The target is the plasmid stabilization system protein ParE from Verrucomicrobiales.

Target sequence: MSSFELTYLADQDLEGIALYTLERWDEDQADKYLSAFDTHFEEIAEGYLHTRSFFKHRDDVRFSKCQKHVVFHLVREDEPPLILAVFHESMELMSRLKNRLEELD

Starting minibinder sequence: QRSRRMLRVLILFQFRQADKEERERIAEILEEVSGLPVPLDEGEPTEEGLEEVMAKMSLEQIEEALAKAKAL

A model of the two together, with the target as the first chain:
């Protein structure tokens, strides 16, 4: 049983980050950058990481920063946290996350 | 201690950088290691086809495939 889960689209976010990093840097740097996300997701699952509510009207969609990216996850009752998205900090986070949530509905 | 995602991405990255002949060789490696056919689009392997096969491969199989692809 996994301690966290990723949506298909969140997995695609990580794939794109890895490919981008490989184009700019080397294998070791890409590996380190990607491994940091796995560690971060574990910390979310363990409840040790300080996270913030993203929307005013709901408390279950949370965000936290990992390196140059912002990780969005859904708190679920009796299920592991669900990683919704990993967006670069420079992106239009509100609009991108809203679009992502509509796709998941 | 590389993750399954990183191993998959390394194969895809090599595939992106490859010419047509090497792309076909990478697909053949995946078929050999997995025992599964790589889907073709217009007669050629695609990233989507590779991903589809790799989703069904074990971690050990992906490691073997990557090692063989790097040896090309």
């Amino acid at each position: 049983m996994s301690s966290f889960e990723l949506t298909y689209l969140a997995d695609q976010d990580l794939e794109g980050i890895a490919l981008y990093t490989l184009e700019r840097w080397d294998e070791d740097q890409a590996d380190k950058y990607l491994s940091a996300f796995d560690t971060h997701f574990e910390e979310i699952a363990e409840g040790y990481l300080h996270t913030r509510s993203f929307f005013k009207h709901r408390d279950d969609v949370r965000f936290s920063k990992c390196q140059k990216h912002v990780v969005f996850h859904l708190v679920r009752e009796d299920e592991p946290p669900l990683i919704l998205a990993v967006f670069h900090e420079s992106m239009e986070l509100m609009s991108r996350l809203k679009n992502r949530l509509e796709e998941l509905d | 201690q590389r993750s399954r995602r990183m191993l998959r991405v390394l194969i895809l990255f090599q595939f992106r950088q490859a010419d047509k002949e090497e792309r076909e060789r990478i697909a053949e490696i995946l078929e050999e290691v997995s025992g599964l056919p790589v889907p073709l689009d217009e007669g050629e392997p695609t990233e989507e086809g590779l991903e589809e096969v790799m989703a069904k491969m074990s971690l050990e199989q992906i490691e073997e495939a990557l090692a063989k692809a790097k040896a090309l």

All structures and binding outcomes here are computed, and none is measured.

The first design places Leu12Tyr, Phe13Ile and Arg16Gly in the starting binder, which serves as the parent; predicted affinity falls sharply. In the parent's first helix, Phe13 rests against target Leu19, Leu22 and Glu23, Arg16 meets target Leu19, and Leu12 grazes target Glu15. The variant cannot be placed reliably on the target. Losing the aromatic ring and putting a flexible glycine in a helix are both plausible costs.

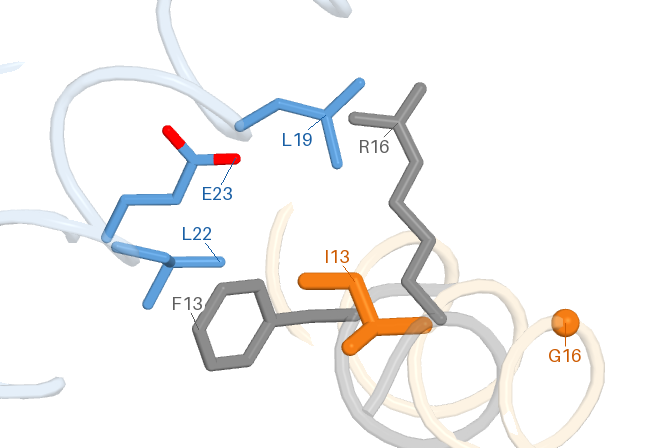
Phe13Ile and Arg16Gly near target Leu19, Leu22 and Glu23, with old side chains gray, new ones orange and target residues blue. Dashes in these pictures mark polar contacts in a single prediction; the text counts only contacts that most of the models share.

There is reason to expect that Val9Met, Leu10Tyr and Leu12Arg together make binding much weaker. The parent's Val9 sits against target Glu15, Ala18 and Leu19, and its Leu10 against target Leu22 and Glu27. Larger side chains may crowd this patch, but with no dependable model of the complex, the cause remains open.

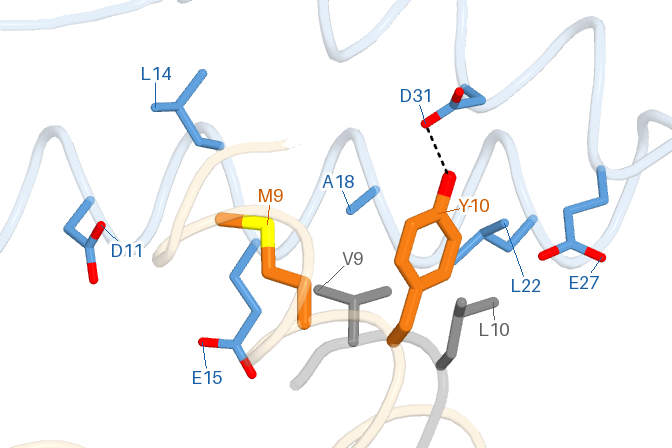
Val9Met and Leu10Tyr, with target Glu15, Ala18, Leu22 and Glu27.

Arg2Ala, Met6Glu and Leu10Val in the binder are expected to lower affinity greatly. Arg2, in the loop before the first helix, forms salt bridges with target Glu27, Asp28 and Asp31, which alanine cannot keep. Met6 covers target Leu22, Ala30 and Asp31, whereas glutamate, probably repelled by the nearby acids, finds no lasting contact. The shorter Val10 also loses touch with the target.

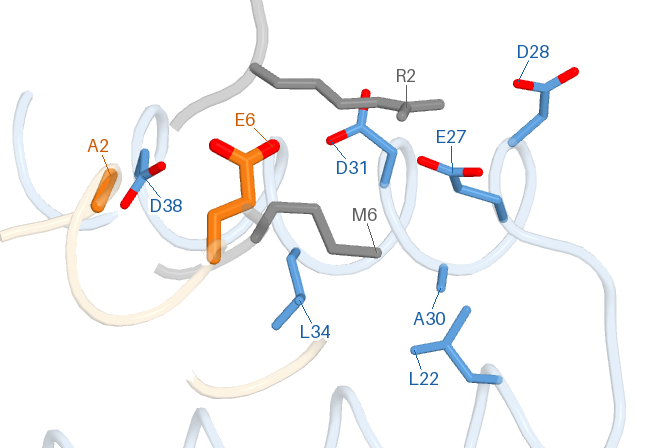
Met6Glu and Arg2Ala, with target Leu22, Glu27, Asp28, Ala30 and Asp31.

It seems from the prediction that Arg5His, Arg8His and Glu51Gln, when placed in the parent, are very unfavorable to binding. On the binder's first helix, Arg5 pairs with target Asp11 and Asp38, and Arg8 with target Asp11 and Glu15. His5 hydrogen-bonds to target Asp11, but the shorter, mostly neutral histidines keep none of these salt bridges. That loss probably outweighs removing the charge of Glu51, on the binder's third helix, from beside target Glu15.

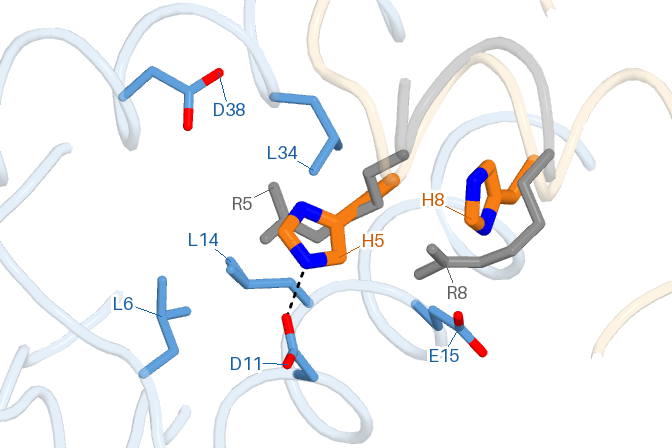
Arg5His and Arg8His, with target Asp11, Leu14, Glu15 and Asp38.

The design with Met6Ile, Arg8His and Glu51Asp is a predicted regression from the parent. Ile6 keeps target Ala30 and Asp31 but not Leu22, and His8 holds no lasting contact. Asp51 still puts a negative charge near target Glu15, so the binder gives up salt bridges without relieving that repulsion.

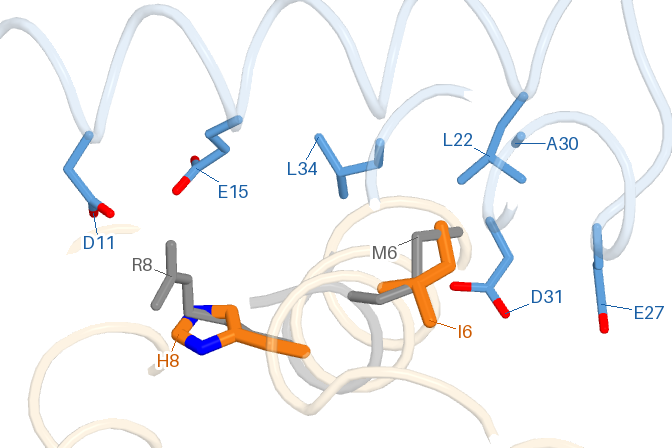
Met6Ile and Arg8His, with target Asp11, Glu15, Leu22, Ala30 and Asp31.

With Arg2Asn, Arg5Gln and Phe13Lys on the binder, modelled affinity decreases relative to the parent. The neutral amides give up the arginines' salt bridges, although Gln5 hydrogen-bonds to target Asp11. Lys13 only brushes target Leu22, where the ring also covered Leu19 and Glu23. Both charge pairing and nonpolar contact diminish, and either could contribute.

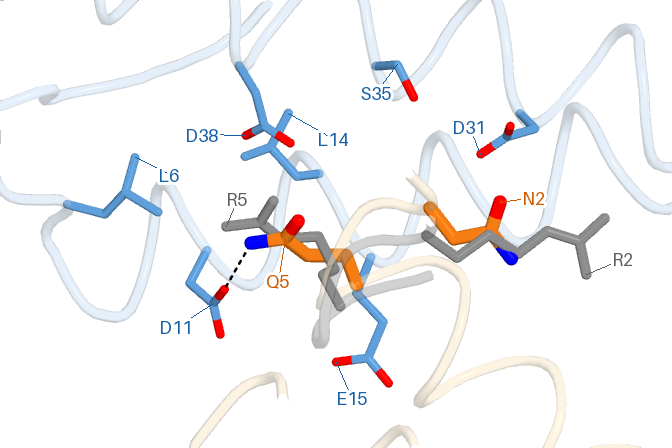
Arg5Gln and Arg2Asn, with target Asp11, Leu14, Asp31 and Asp38.

There is reason to expect that Arg2Tyr, Met6Arg and Glu51Asn make binding weaker. Arg6 takes over the salt bridges to target Glu27 and Asp31 that Tyr2 cannot make, and Asn51 hydrogen-bonds to target Glu15. However, methionine's contacts with target Leu22 and Ala30 disappear, as does the bridge from Lys70, on the binder's fourth helix, to target Glu27. The new polar contacts apparently do not compensate.

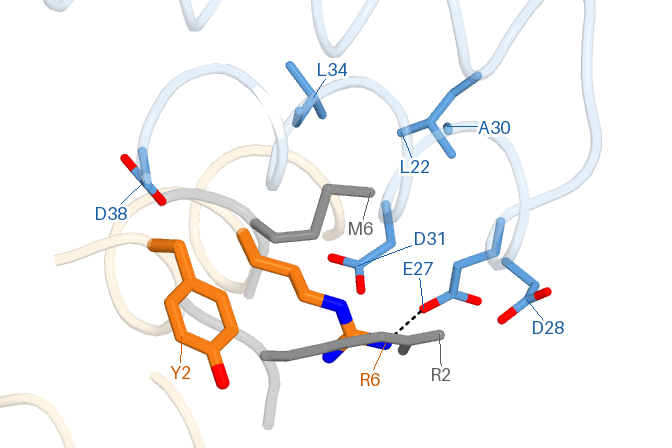
Met6Arg and Arg2Tyr, with target Leu22, Glu27, Asp28, Ala30 and Asp31.

Met6Phe in the binder is expected to raise affinity. The ring lies against target Ala30 and Asp31, and a rigid, flat side chain may suit the shallow surface over an alanine. The contacts alone do not explain the gain, since position 6 loses target Leu22 and binder Arg8 loses its bridge to target Glu15. This design becomes the parent.

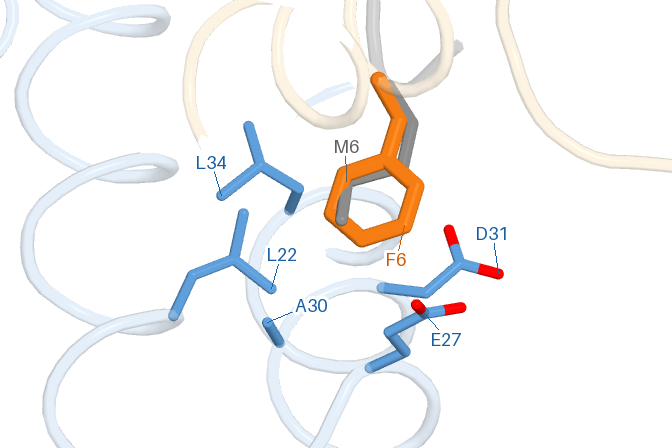
Met6Phe, with target Leu22, Ala30 and Asp31.

In the model, Val9Trp, Phe13His and Glu51Arg together seem highly unfavorable to binding. The binder adopts a different orientation, with Trp9 spread over target Leu14, Glu15, Ala18, Leu22 and Leu34. His13 leaves the phenylalanine's site to hydrogen-bond with target Asp11, and Arg51 has no steady partner. Broad contact by one residue evidently does not guarantee a better complex.

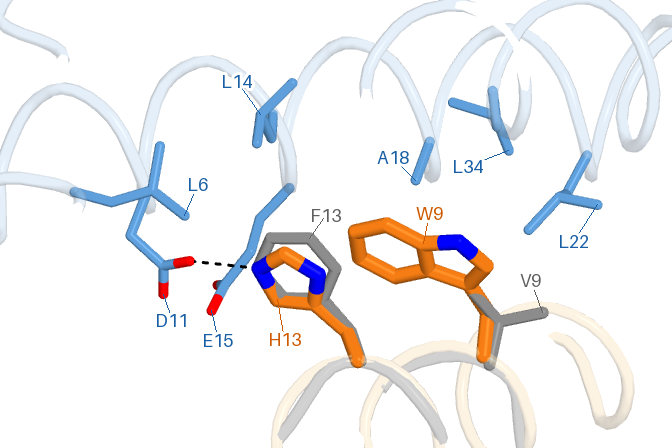
Val9Trp and Phe13His, with the old binder laid onto the new pose near target Asp11, Leu14, Ala18 and Leu34.

The design with Arg4Pro, Val9Trp and Phe13His is a large predicted regression from the parent. Trp9 adds target Leu22 to the valine's contacts, but His13 only skims target Leu19. Pro4, replacing an arginine with no steady partner, grazes target Asp38 and may distort the start of the helix. Binder Arg2 and Arg8 also lose their respective bridges to target Asp28 and Asp11.

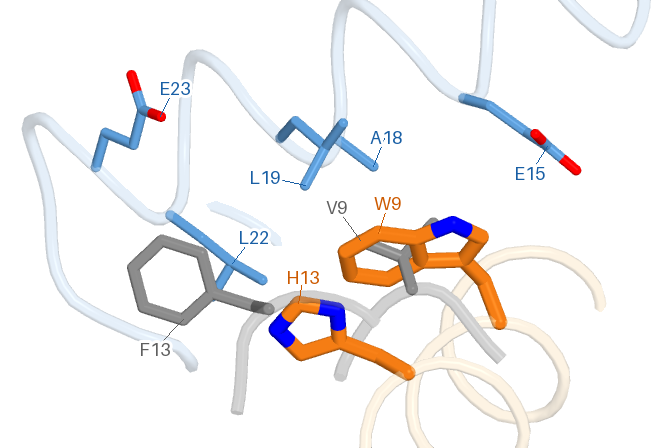
Val9Trp and Phe13His, with target Glu15, Ala18, Leu19, Leu22 and Glu23.

With Phe13His alone on the binder, predicted affinity decreases steeply. Histidine retains target Leu22 but loses Leu19 and Glu23, and its smaller, more polar ring is probably a poor cover for the leucines. This isolated result suggests that Phe13His could account for much of the loss in the two preceding designs.

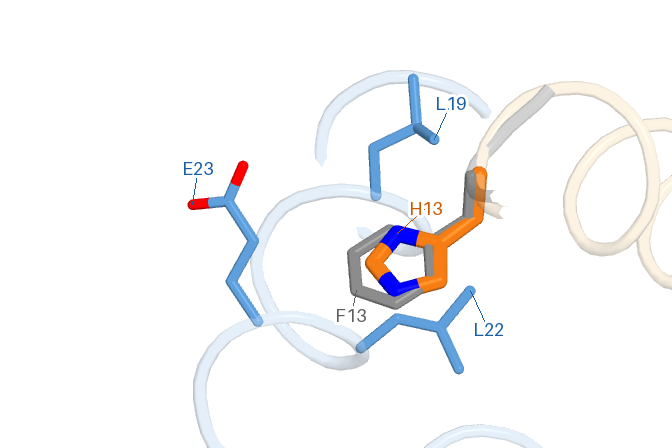
Phe13His, with target Leu19, Leu22 and Glu23.

There is reason to expect that Leu10Arg, Phe13Leu and Glu51Ser make binding far weaker. Leu13 reaches the same target residues as phenylalanine, and Ser51 hydrogen-bonds to target Glu15. Arg10 gives up target Leu22 and bridges to Glu27, while binder Lys70 loses that same partner and binder Phe6 loses target Ala30. The arginine may simply displace an existing salt bridge at the cost of nonpolar contact.

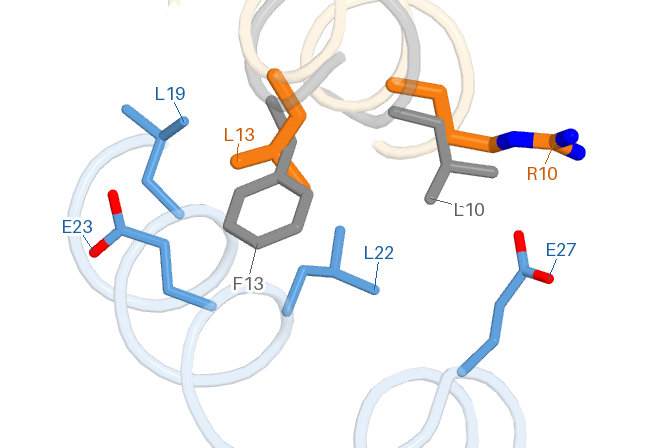
Phe13Leu and Leu10Arg, with target Leu19, Leu22, Glu23 and Glu27.

Leu10Phe, Leu12Phe and Phe13Leu in the binder are expected to lower affinity severely. No trustworthy bound arrangement emerges. All the new side chains are hydrophobic, which suggests that the surface around target Leu19 and Leu22 demands particular shapes as well as nonpolar character.

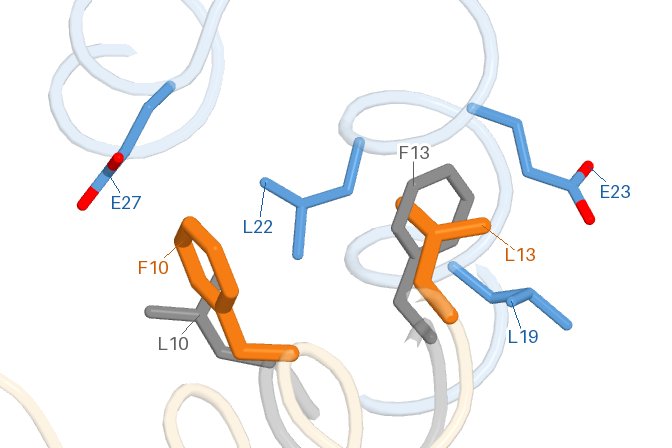
Phe13Leu and Leu10Phe, with target Leu19, Leu22, Glu23 and Glu27.

It seems from the prediction that Val9Trp, placed alone in the parent, is strongly unfavorable to binding. The compact valine fits against target Glu15, Ala18 and Leu19, while the tryptophan variant has no well-defined position on the target. The bulky indole may be hard to accommodate in this parent, though there are no reliable contacts to confirm it.

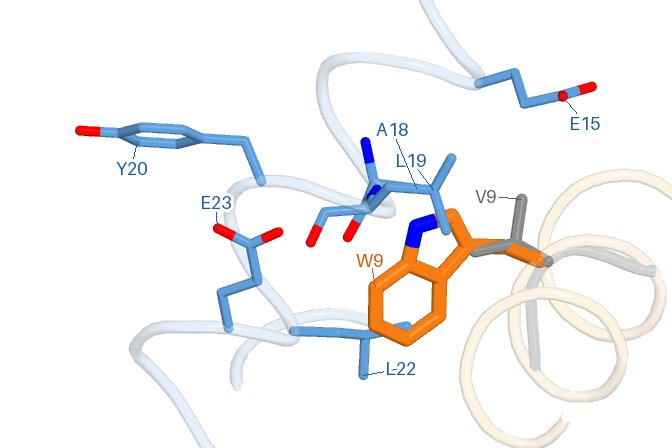
Val9Trp, with the variant laid onto the earlier design's pose beside target Glu15, Ala18, Leu19 and Leu22.

The design with Phe6Met, Phe13His and Lys70Arg is a major predicted regression from the parent. Met6 regains target Leu22, and Arg70 preserves the lysine's bridge to target Glu27. His13 touches target Leu22 and Glu23 but misses Leu19. Given its effect alone, the histidine is the likeliest main cause.

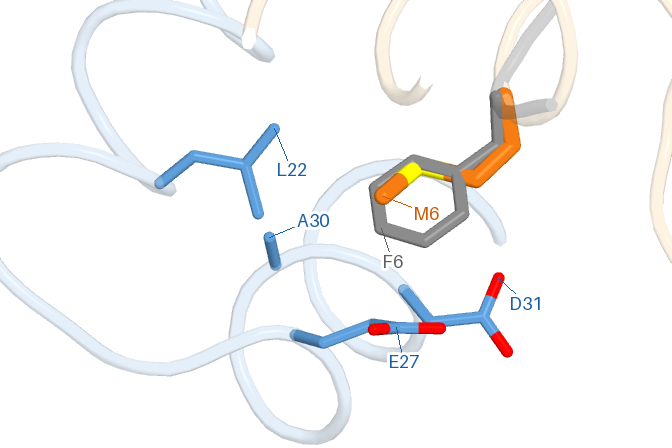
Phe6Met, with target Leu22, Glu27, Ala30 and Asp31.

With Val9Trp, Arg16Gln and Lys70Arg on the binder, predicted affinity increases relative to the parent. Trp9 keeps target Glu15 and Ala18, leaves Leu19, and reaches Leu14 and Leu34. Gln16 settles against target Leu19, which the parent's Arg16 only grazes, and Arg70 maintains the bridge to target Glu27. Since tryptophan alone has the opposite effect, it appears to depend on one or both accompanying substitutions. All three are carried forward in the new parent.

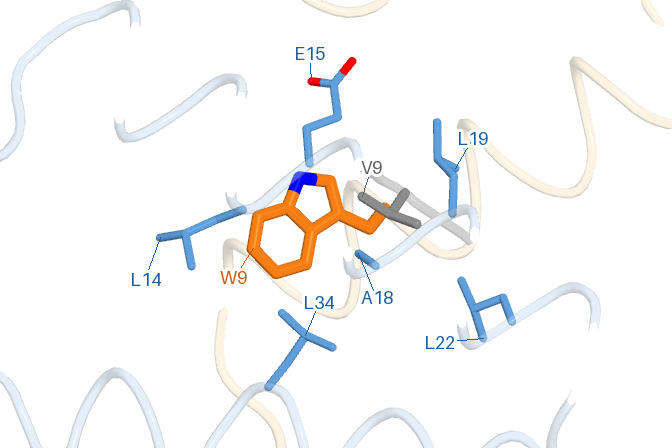
Val9Trp, with target Leu14, Glu15, Ala18, Leu19 and Leu34.

There is reason to expect that Arg70Thr makes binding much weaker. Threonine is too short and lacks the charge to replace the salt bridge to target Glu27, and the model no longer places the binder with any certainty. The bridge may anchor the binder's fourth helix, although threonine could also unsettle the helix itself.

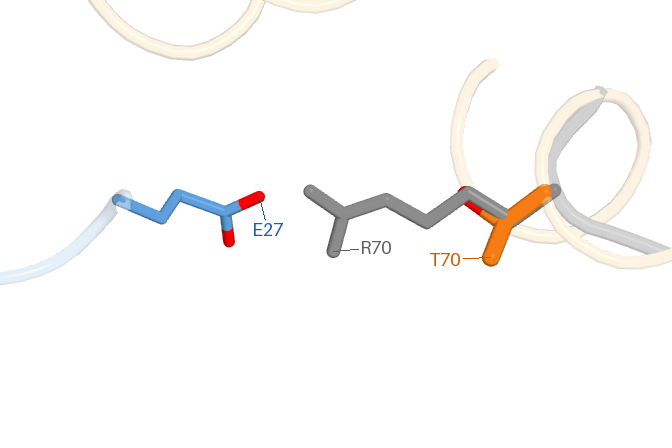
Arg70Thr, with the variant laid onto the earlier design's pose near target Glu27.

Gln17Lys, Glu51Arg and Ile62Leu in the binder are expected to raise affinity. Lys17, on the first helix, turns a glancing contact with target Glu23 into a salt bridge. Arg51 replaces the repulsion at target Glu15 with an attraction, while position 62, on the fourth helix, stays out of steady contact. The new charge pairs plausibly outweigh the lost bridge from binder Arg5 to target Asp11, though no substitution is tested alone. This design becomes the parent.

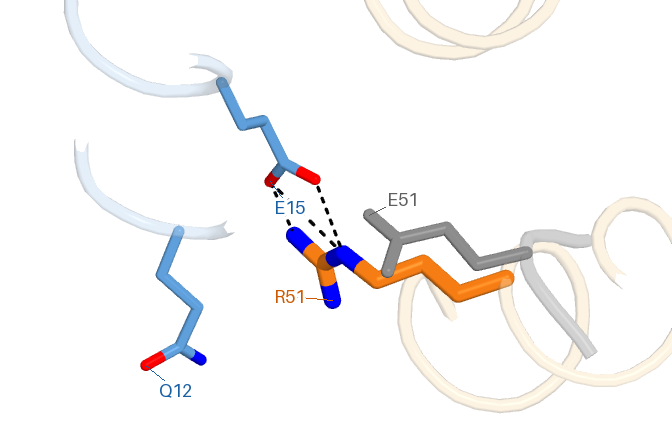
Glu51Arg, with target Gln12 and Glu15.

In the model, Phe6Met, when placed in this parent, seems unfavorable to binding. Methionine keeps target Asp31 but trades Ala30 for Leu34. The outcome agrees with the earlier substitution in the opposite direction, so the preference for phenylalanine holds in two different backgrounds.

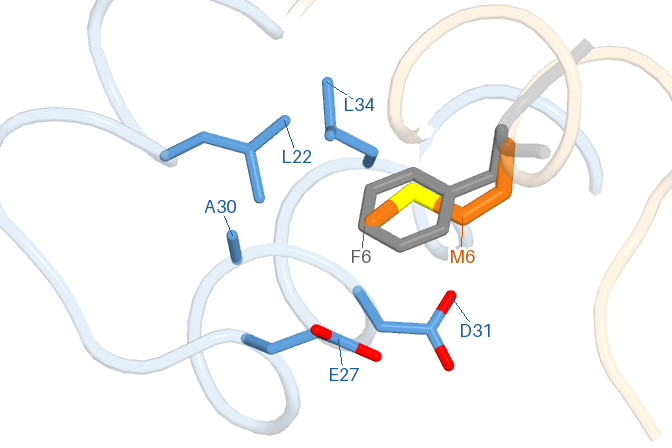
Phe6Met, with target Ala30, Asp31 and Leu34.

The best design overall carries Met6Phe, Val9Trp, Arg16Gln, Gln17Lys, Glu51Arg, Ile62Leu and Lys70Arg. It is predicted to bind far better than the starting binder, and its interface is modelled with confidence.

Final sequence: QRSRRFLRWLILFQFQKADKEERERIAEILEEVSGLPVPLDEGEPTEEGLREVMAKMSLEQLEEALAKARAL

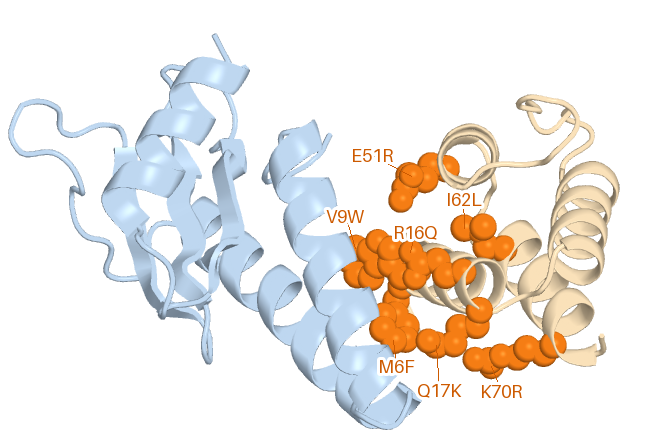
The whole final complex, with the target pale blue, the binder pale orange and side chains that differ from the start as orange spheres.

Against this target, the predictions favor a nonpolar helical face bordered by positive charges. On that face, binder Phe6 covers target Ala30 and Asp31, Leu10 meets target Leu22 and Glu27, and Phe13 covers target Leu19, Leu22 and Glu23. Tryptophan at position 9 extends the contact to target Leu14 and Leu34, but is favored only in the company of Gln16 and Arg70. Around the edge, long basic side chains meet the target's acids: binder Arg2 pairs with Glu27, Asp28 and Asp31, Arg5 with Asp38, Lys17 with Glu23, Arg51 with Glu15, and Arg70 with Glu27.

The predictions most clearly disfavor histidine at binder position 13, threonine at 70, methionine in place of Phe6, and tryptophan at 9 on its own. Evidence from combined substitutions also argues against replacing Leu10, putting charged residues into the nonpolar face, or removing the basic side chains at positions 2, 5 and 8.